Changing a minibinder against a HEPN domain-containing protein

The surface this binder covers is mostly helical, a patch of nonpolar and small side chains with charged residues along one side. It belongs to a HEPN domain-containing protein from Actinomycetota.

Target sequence: MSWAPGREAILGMIERHHLVIVVASSDLARSLLAQADEALETASEAALAERWYSAYANLWDGVRKALSALLQAQGLRPTRTGGHLAVEQAAVAQFTGSMGVLLRPVPRMRSTRNDAEYPDPDTQMQPARVLADLGMARDLVEACGKVLPHLTVFQR

Starting design, a minibinder of 77 residues: MEEIRRQVRSLFERLIAVAGPHRRMHRAHYANFLASLEAASLAGLRIFHAVLTVLLVRARERHRERVRNGLPDTDPD

Predicted structure:
């Protein structure tokens, strides 16, 4: 049985070669979630050390890996052309109905992470933003972990 | 399937009760949720259940913090 929400969007991404169908792997998906948890622990440690840019890079890595875990359980993977944006687009297309509150900050988190790699004097990393987004990232990763066992393999 | 559908509806109603007055839940959003709930597969219902559980815990903690701090009981959109 296929996951129905967002099916047309997923097929479009496959047609454009932003996503590919692969053999689904629960083991790889769980490994990605474990890596996401580790990234959030690292982000927490960096934030405690007041290393705000490092903390943000790690919290974003955790978010990205958790969303990738959902796709891997479905037998989907981004291509180089699709990149991490394809992961975000696929997750939003399929899970906005159920996870929309948790997914809504993700595009802004990506933008914040991108800005942190190319610092601008007018866009300094704010500690309060890092701490708030870390909390949101933890909630998202937890939800992904609870969702993962219930996903079905994507079928064309 | 009816039991998990009932559980999901209960979680949603409890979430609205904790956060609804300050989240500005519109009648259309409630109706759309109910329609999605009725159309959901078993896998979809389990996903709804998992997500609503996380959201309810979060909403209850935000509510307790507001009460503890004497702040208005409001949520950001």
């Amino acid at each position: 049985m296929s996951w129905a929400p967002g099916r047309e969007a997923i097929l479009g991404m496959i047609e454009r070669h932003h996503l590919v169908i692969v053999v689904a792997s629960s083991d790889l998906a769980r490994s990605l979630l474990a890596q996401a948890d580790e990234a959030l622990e690292t982000a927490s440690e960096a934030a405690l050390a007041e290393r705000w840019y490092s903390a943000y890079a790690n919290l974003w890595d955790g978010v990205r890996k958790a969303l990738s875990a959902l796709l891997q359980a479905q037998g989907l993977r981004p291509t180089r052309t699709g990149g991490h944006l394809a992961v975000e687009q696929a997750a939003v297309a399929q899970f906005t109905g159920s996870m929309g509150v948790l997914l809504r900050p993700v595009p802004r988190m990506r933008s914040t992470r991108n800005d942190a790699e190319y610092p601008d004097p007018d866009t300094q990393m704010q500690p309060a933003r890092v701490l708030a987004d870390l909390g949101m990232a933890r909630d998202l990763v937890e939800a992904c972990g609870k969702v993962l066992p219930h996903l079905t393999v994507f079928q064309r | 399937m009816e039991e998990i559908r009932r559980q999901v509806r209960s979680l949603f109603e409890r979430l609205i009760a904790v956060a609804g007055p300050h989240r500005r839940m519109h009648r259309a959003h409630y109706a759309n949720f109910l329609a999605s709930l009725e159309a959901a597969s078993l896998a979809g219902l389990r996903i709804f259940h998992a997500v609503l559980t996380v959201l309810l815990v979060r909403a209850r903690e935000r509510h307790r913090e507001r009460v503890r701090n004497g702040l208005p009981d409001t949520d950001p959109d």

At the start, the binder meets the target mainly through its third helix. Each design below is made from the best so far, called the working design, and compared with it. All structures and contacts are computed, and the effect of each change is read from those predictions rather than measured.

1. What does Asp77→Gln do at the binder's tail? It scores level with the starting design, which remains the working design. Neither the aspartate nor the glutamine keeps a lasting contact with the target, so this side chain's charge appears to matter little.

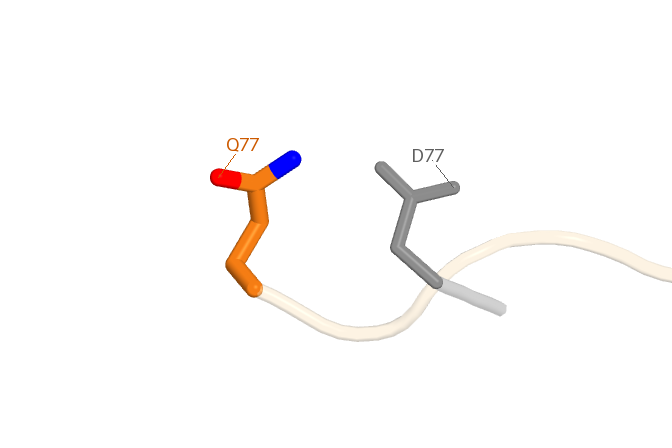
Asp77→Gln, with no target residue near enough to draw; close-ups show the old side chain in gray, the new one in orange and target residues in blue. In every panel, a dashed line is a polar contact in that particular model; a bond that most other predictions lack is treated as absent in the text.

2. How does His22→Arg fare? The design ties with the working design in silico, and the change is dropped. Arginine brings length and a positive charge to this binder loop, but like histidine it finds no regular partner on the target.

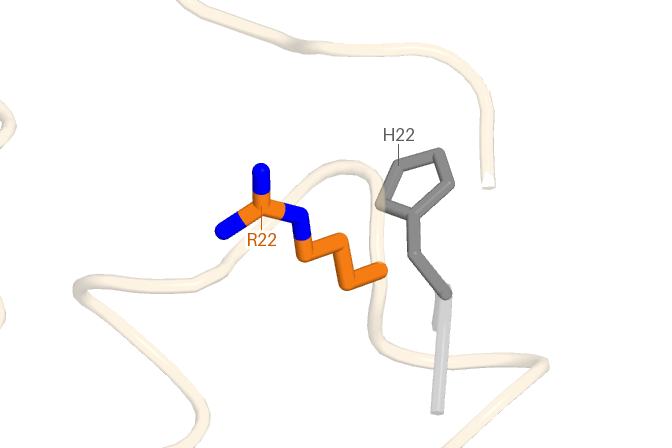
His22→Arg, with no target residue within drawing range.

3. What comes of Ala43→Tyr in the third helix? It scores far below the working design. The alanine only grazes the target's Trp3 and His150, and with tyrosine the binder can no longer be placed reliably. A rigid ring may fit poorly here, though there are no dependable new contacts to confirm it.

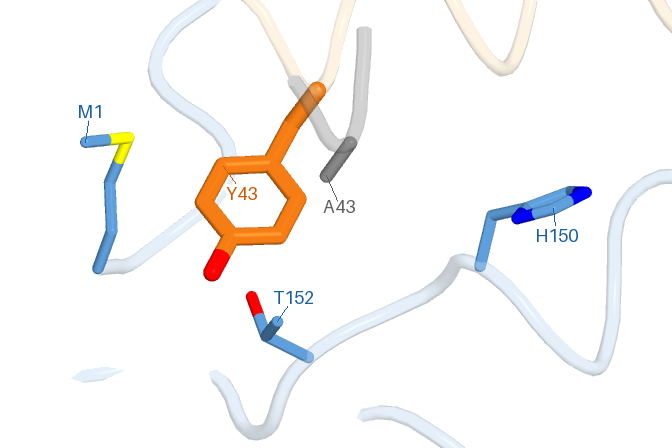
Ala43→Tyr beside the target's Met1, His150 and Thr152.

4. What happens with Ala50→Asp + Val54→Glu? The pair underperforms badly in silico. In the working design, Ala50 rests on the target's Lys146, and Val54 on its Glu142, Ala143 and Lys146; the variant has no trustworthy bound arrangement. Two acids may be costly to bury, especially near the target's Glu142, but neither change can be blamed alone.

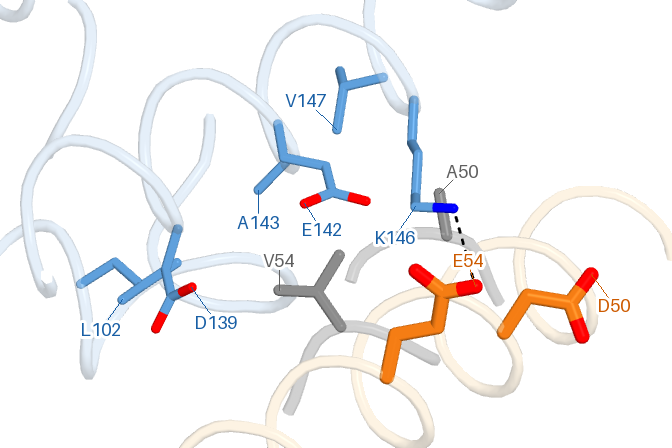
Ala50→Asp + Val54→Glu among target residues including Glu142, Ala143 and Lys146.

5. What is the effect of Thr53→Glu, on the same helix? It outperforms the working design in silico and takes its place. Threonine has no consistent contact with the target, whereas glutamate just reaches the target's Lys146. Attraction between opposite charges is a plausible reason, although the contact is light and no salt bridge is seen.

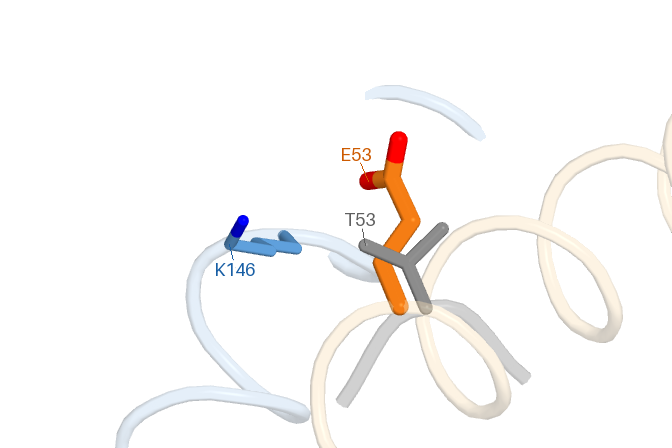
Thr53→Glu with the target's Lys146.

6. Where does Ala43→Trp land? It scores below the working design and is set aside. Where alanine brushes the target's Trp3 and His150, tryptophan lies against Trp3, Leu151 and Thr152 and hydrogen-bonds to the backbone of His150. The binder's Ile47 also gains contact with the target's Ser98. These added contacts do not explain the decline: a fuller interface need not be a better one.

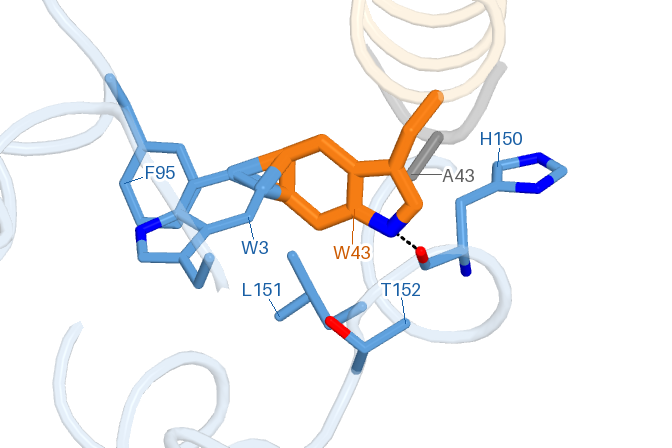
Ala43→Trp with target residues including Trp3, His150, Leu151 and Thr152.

7. How does Arg46→Asn + Ile47→Val compare? It scores about the same as the working design, and neither change is kept. Asparagine sits against the target's His150 as arginine does, and valine preserves isoleucine's contacts with the target's Trp3 and Val147. Valine is smaller but similarly branched and nonpolar, which may be why it is tolerated.

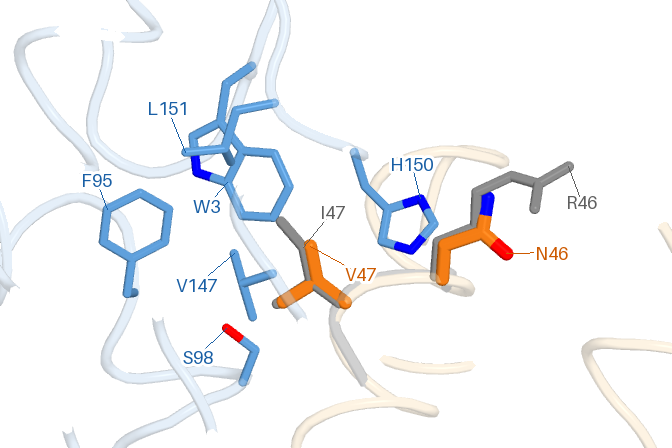
Arg46→Asn + Ile47→Val near target residues including Trp3, Val147 and His150.

8. What follows from Ala50→Lys? The design falls far below the working design in silico. Alanine's methyl group nestles against the target's Lys146, and with lysine the prediction settles on no convincing complex. Crowding and repulsion between the two lysines are both reasonable guesses.

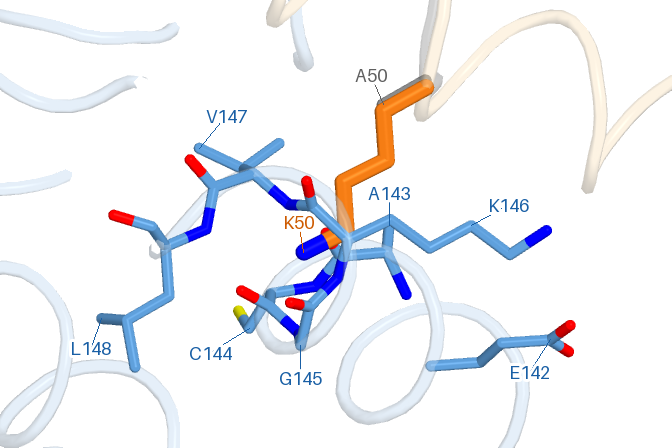
Ala50→Lys laid onto the working design's pose, with target residues including Glu142, Lys146 and Val147.

9. What about Gly44→Trp + Arg58→Tyr? This design underperforms by a wide margin in silico. Beforehand, Gly44 skims the target's Trp3 and Arg58 forms a salt bridge with its Asp139; afterward, the binder's placement is uncertain. One change adds bulk where there is no side chain and the other removes a charge pair, so either or both could be responsible.

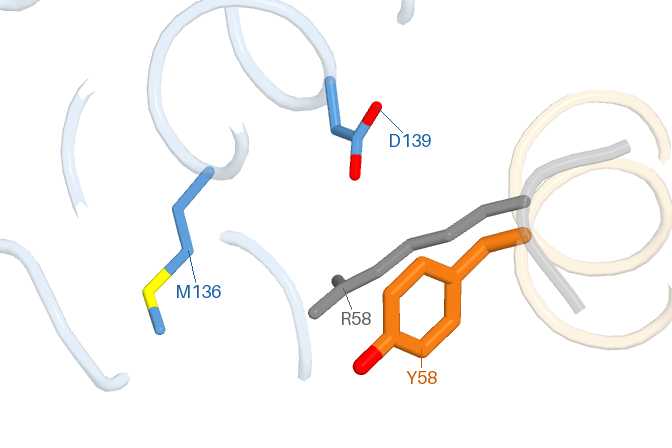
Arg58→Tyr with the target's Met136 and Asp139.

10. How does Ala43→His + Leu55→Met turn out? It scores well below the working design, a large loss. Ala43 lightly meets the target's Trp3 and His150, and Leu55 leans on its Val101 and Leu102, but the variant gives no credible pose to compare. Histidine is another ring at position 43, though its effect cannot be separated from that of losing the branched leucine.

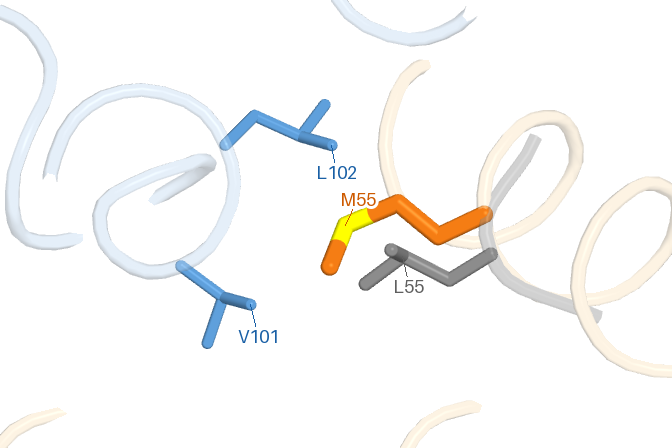
Leu55→Met with the target's Val101 and Leu102.

11. What does moving a side-chain branch with Ile47→Leu do? The design underperforms in silico, so isoleucine stays. Leucine retains the contacts with the target's Trp3 and Val147 and adds Phe95 and Ser98, while the binder's Ala43 settles against Trp3. The contacts alone do not account for the result. Branching next to the backbone, shared by isoleucine and valine, may suit this spot better.

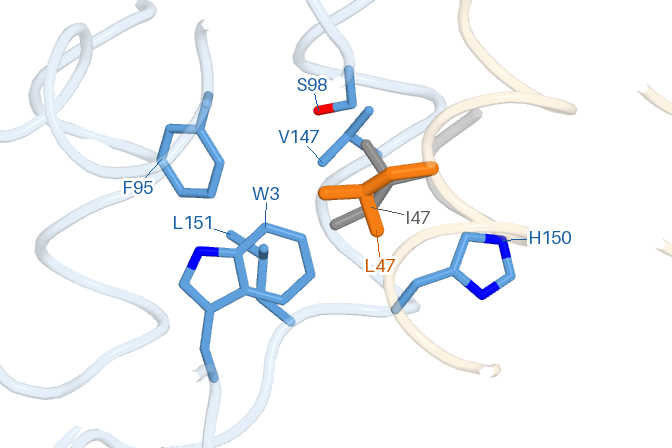
Ile47→Leu amid target residues including Trp3, Phe95, Ser98 and Val147.

12. What is the result of Glu53→Asp? It scores below the working design. Both acids make only glancing contact with the target's Lys146, so the contacts show no clear difference. Aspartate is one carbon shorter and may hold its charge less favorably for the lysine.

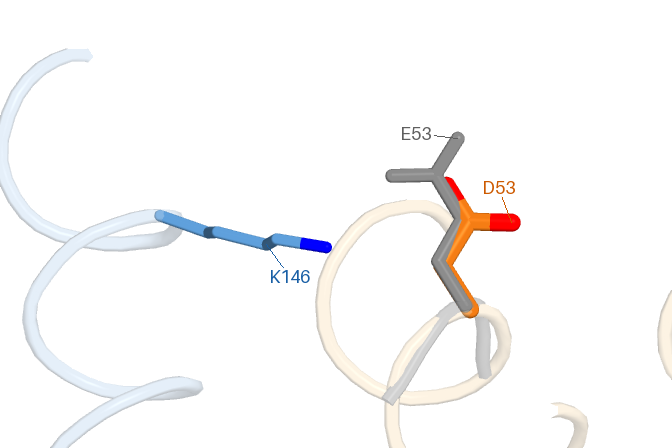
Glu53→Asp beside the target's Lys146.

13. And Glu53→Tyr at the same position? It underperforms heavily in silico, and Glu53 is retained. A neutral ring replaces the acid near the target's Lys146, and no reliable complex emerges. Lost charge is unlikely to be the whole reason, since the starting design has a neutral threonine here; the ring's bulk may also count.

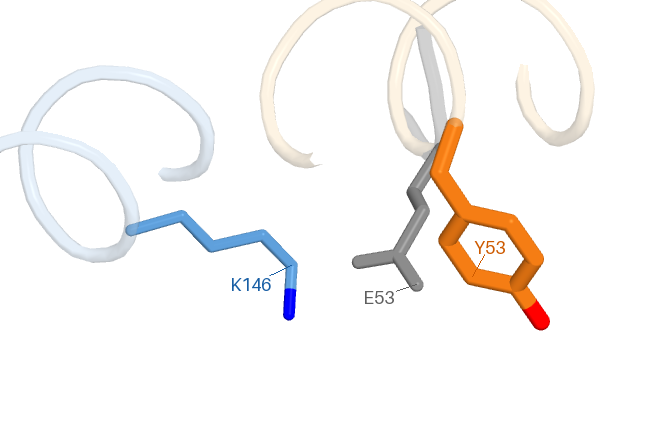
Glu53→Tyr and the target's Lys146.

14. How does Val54→Ile perform? It scores below the working design. Valine at this stage touches the target's Asp139, Glu142, Ala143 and Lys146, and isoleucine keeps all but Asp139. The extra carbon may alter how the side chain sits on the target helix, although so small a difference is thin evidence.

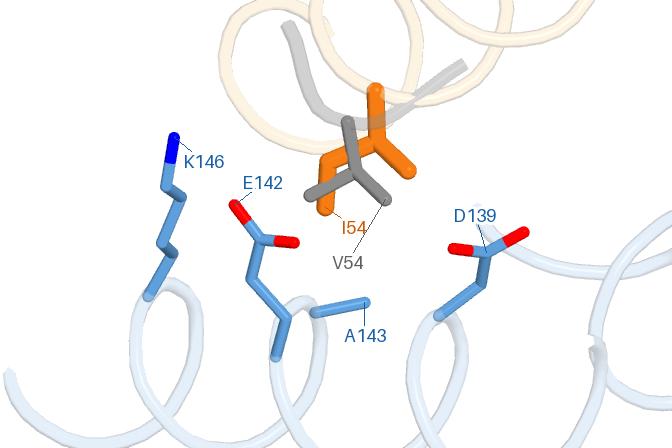
Val54→Ile with the target's Asp139, Glu142, Ala143 and Lys146.

15. What does Arg46→Lys + Glu53→Ser bring? The pair underperforms in silico and is discarded. Lysine maintains arginine's contact with the target's His150, while serine gives up glutamate's faint contact with its Lys146. Losing the acid would fit the other results at position 53, but this design does not isolate it.

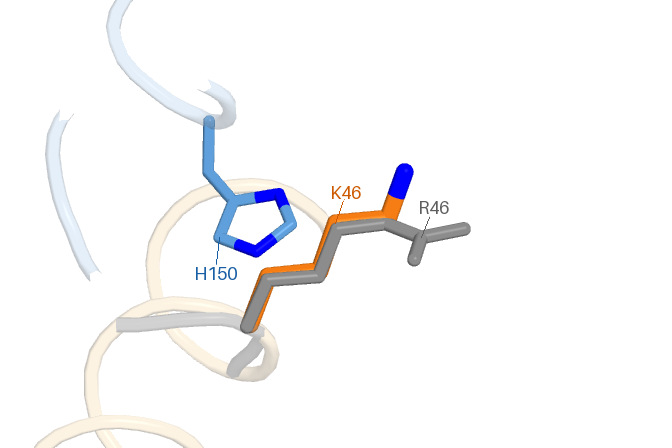
Arg46→Lys next to the target's His150.

16. What happens with Phe48→Glu + Val54→Phe? The design scores above the working design, and both changes are carried forward. Phe48 lies on the target's Gly97 and Ser98, whereas Glu48 rests on Ser98 and hydrogen-bonds to its backbone and side chain. Phe54 covers the same target residues as valine (Asp139, Glu142, Ala143 and Lys146) with a broader face. The binder also shifts on the target, and its Leu52 meets Ser98. Polar pairing, broader packing or the shift could each contribute, so neither change takes the credit alone.

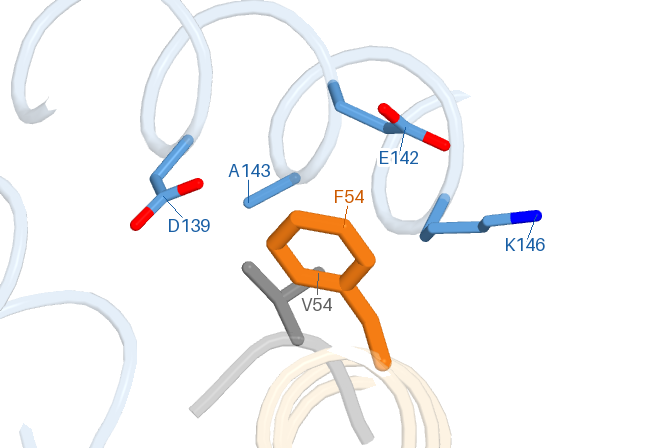
Val54→Phe with the target's Asp139, Glu142, Ala143 and Lys146.

17. How does Ala43→Gln fare? It outperforms in silico and becomes the working design. Alanine now only grazes the target's His150, while glutamine hydrogen-bonds to that residue's backbone and lies against Trp3. In the binder's second helix, Met25 gains contact with the target's Val101, and His29 meets its Gly97 and hydrogen-bonds to the Ser98 backbone. Tryptophan at position 43 also bonds to His150, so glutamine's slim, flexible shape may be what matters, though it is tested in a different working design.

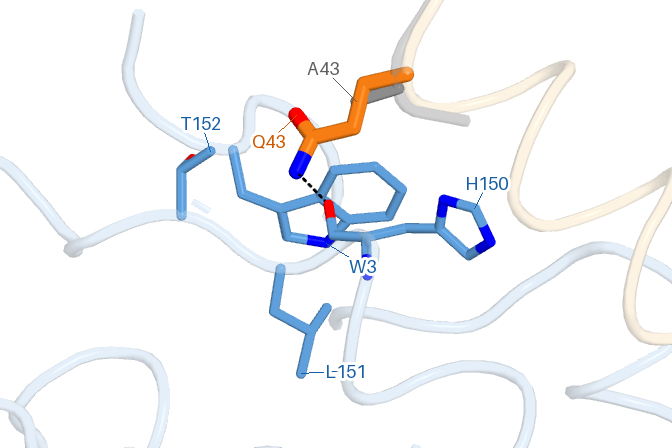
Ala43→Gln with the target's Trp3, His150, Leu151 and Thr152.

18. What comes of Leu37→Glu, in the loop before the third helix? It scores above the working design and is kept. Leucine has no persistent target contact, whereas glutamate rests against the target's Pro5. The binder's His26 and Phe33 pick up the target's Val101 and Gly97, respectively, while its His29 moves from Gly97 to Gly100 and loses its hydrogen bonds to Ser98. With no salt bridge from Glu37, the benefit may lie in this wider resettling.

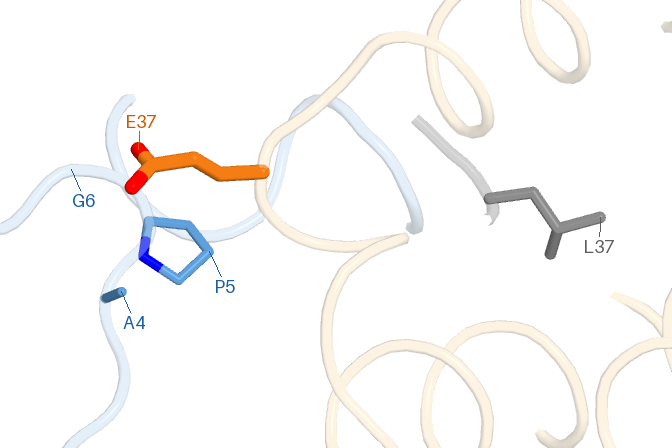
Leu37→Glu with the target's Ala4, Pro5 and Gly6.

19. What is the effect of Ile47→Ser? It scores far below the working design, which stays as it is. Isoleucine fits against the target's Trp3, Val147 and His150, and with serine the binder has no well-defined position. A small polar side chain probably cannot cover this largely nonpolar patch.

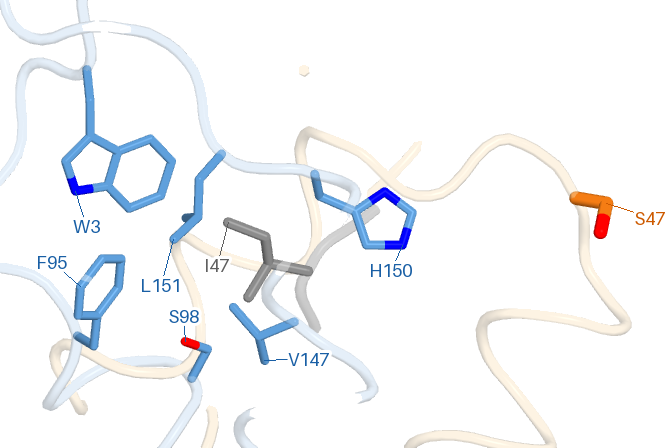
Ile47→Ser laid onto the working design's pose, with target residues including Trp3, Val147 and His150.

The best design overall is design 18, which carries Leu37→Glu + Ala43→Gln + Phe48→Glu + Thr53→Glu + Val54→Phe and far outperforms the starting design in silico, with a confidently predicted interface.

Final sequence: MEEIRRQVRSLFERLIAVAGPHRRMHRAHYANFLASEEAASLQGLRIEHAVLEFLLVRARERHRERVRNGLPDTDPD

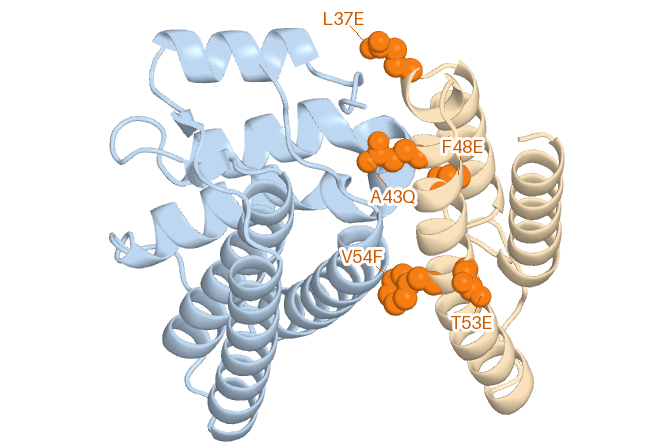
The whole final complex, with the target pale blue, the binder pale orange and the side chains that differ from the start as orange spheres.

What does this target want from a binder? The predictions favor a nonpolar helix face with polar contacts at both ends. Binder position 47, against the target's Trp3, Val147 and His150, suits isoleucine, with valine tolerated in a paired change. Small Ala50 sits on the target's Lys146, Val51 on its Ser98, and Phe54 across its Asp139, Glu142 and Ala143. At one end, Gln43 hydrogen-bonds to the target's Thr152 and His150 backbone. At the other, Arg58 forms salt bridges with the target's Asp139 and Glu142.

The binder's second helix and the following loop widen the modelled interface. Met25, His26, His29 and Phe33 cover the target's stretch from Gly97 to Val101, Glu37 meets its Pro5, and the unchanged Glu38 hydrogen-bonds to its Gly97 and Ser98. Glutamate is also favored at binder position 53 and, alongside Phe54, at 48, although neither is among the final design's main contacts.

The predictions argue against rings at binder position 43, leucine or serine at 47, lysine at 50, shortening Glu53 or making it aromatic, and isoleucine at 54. They also disfavor, on evidence from pairs only, acids at 50 and 54 together, and a bulky residue at 44 combined with the loss of Arg58.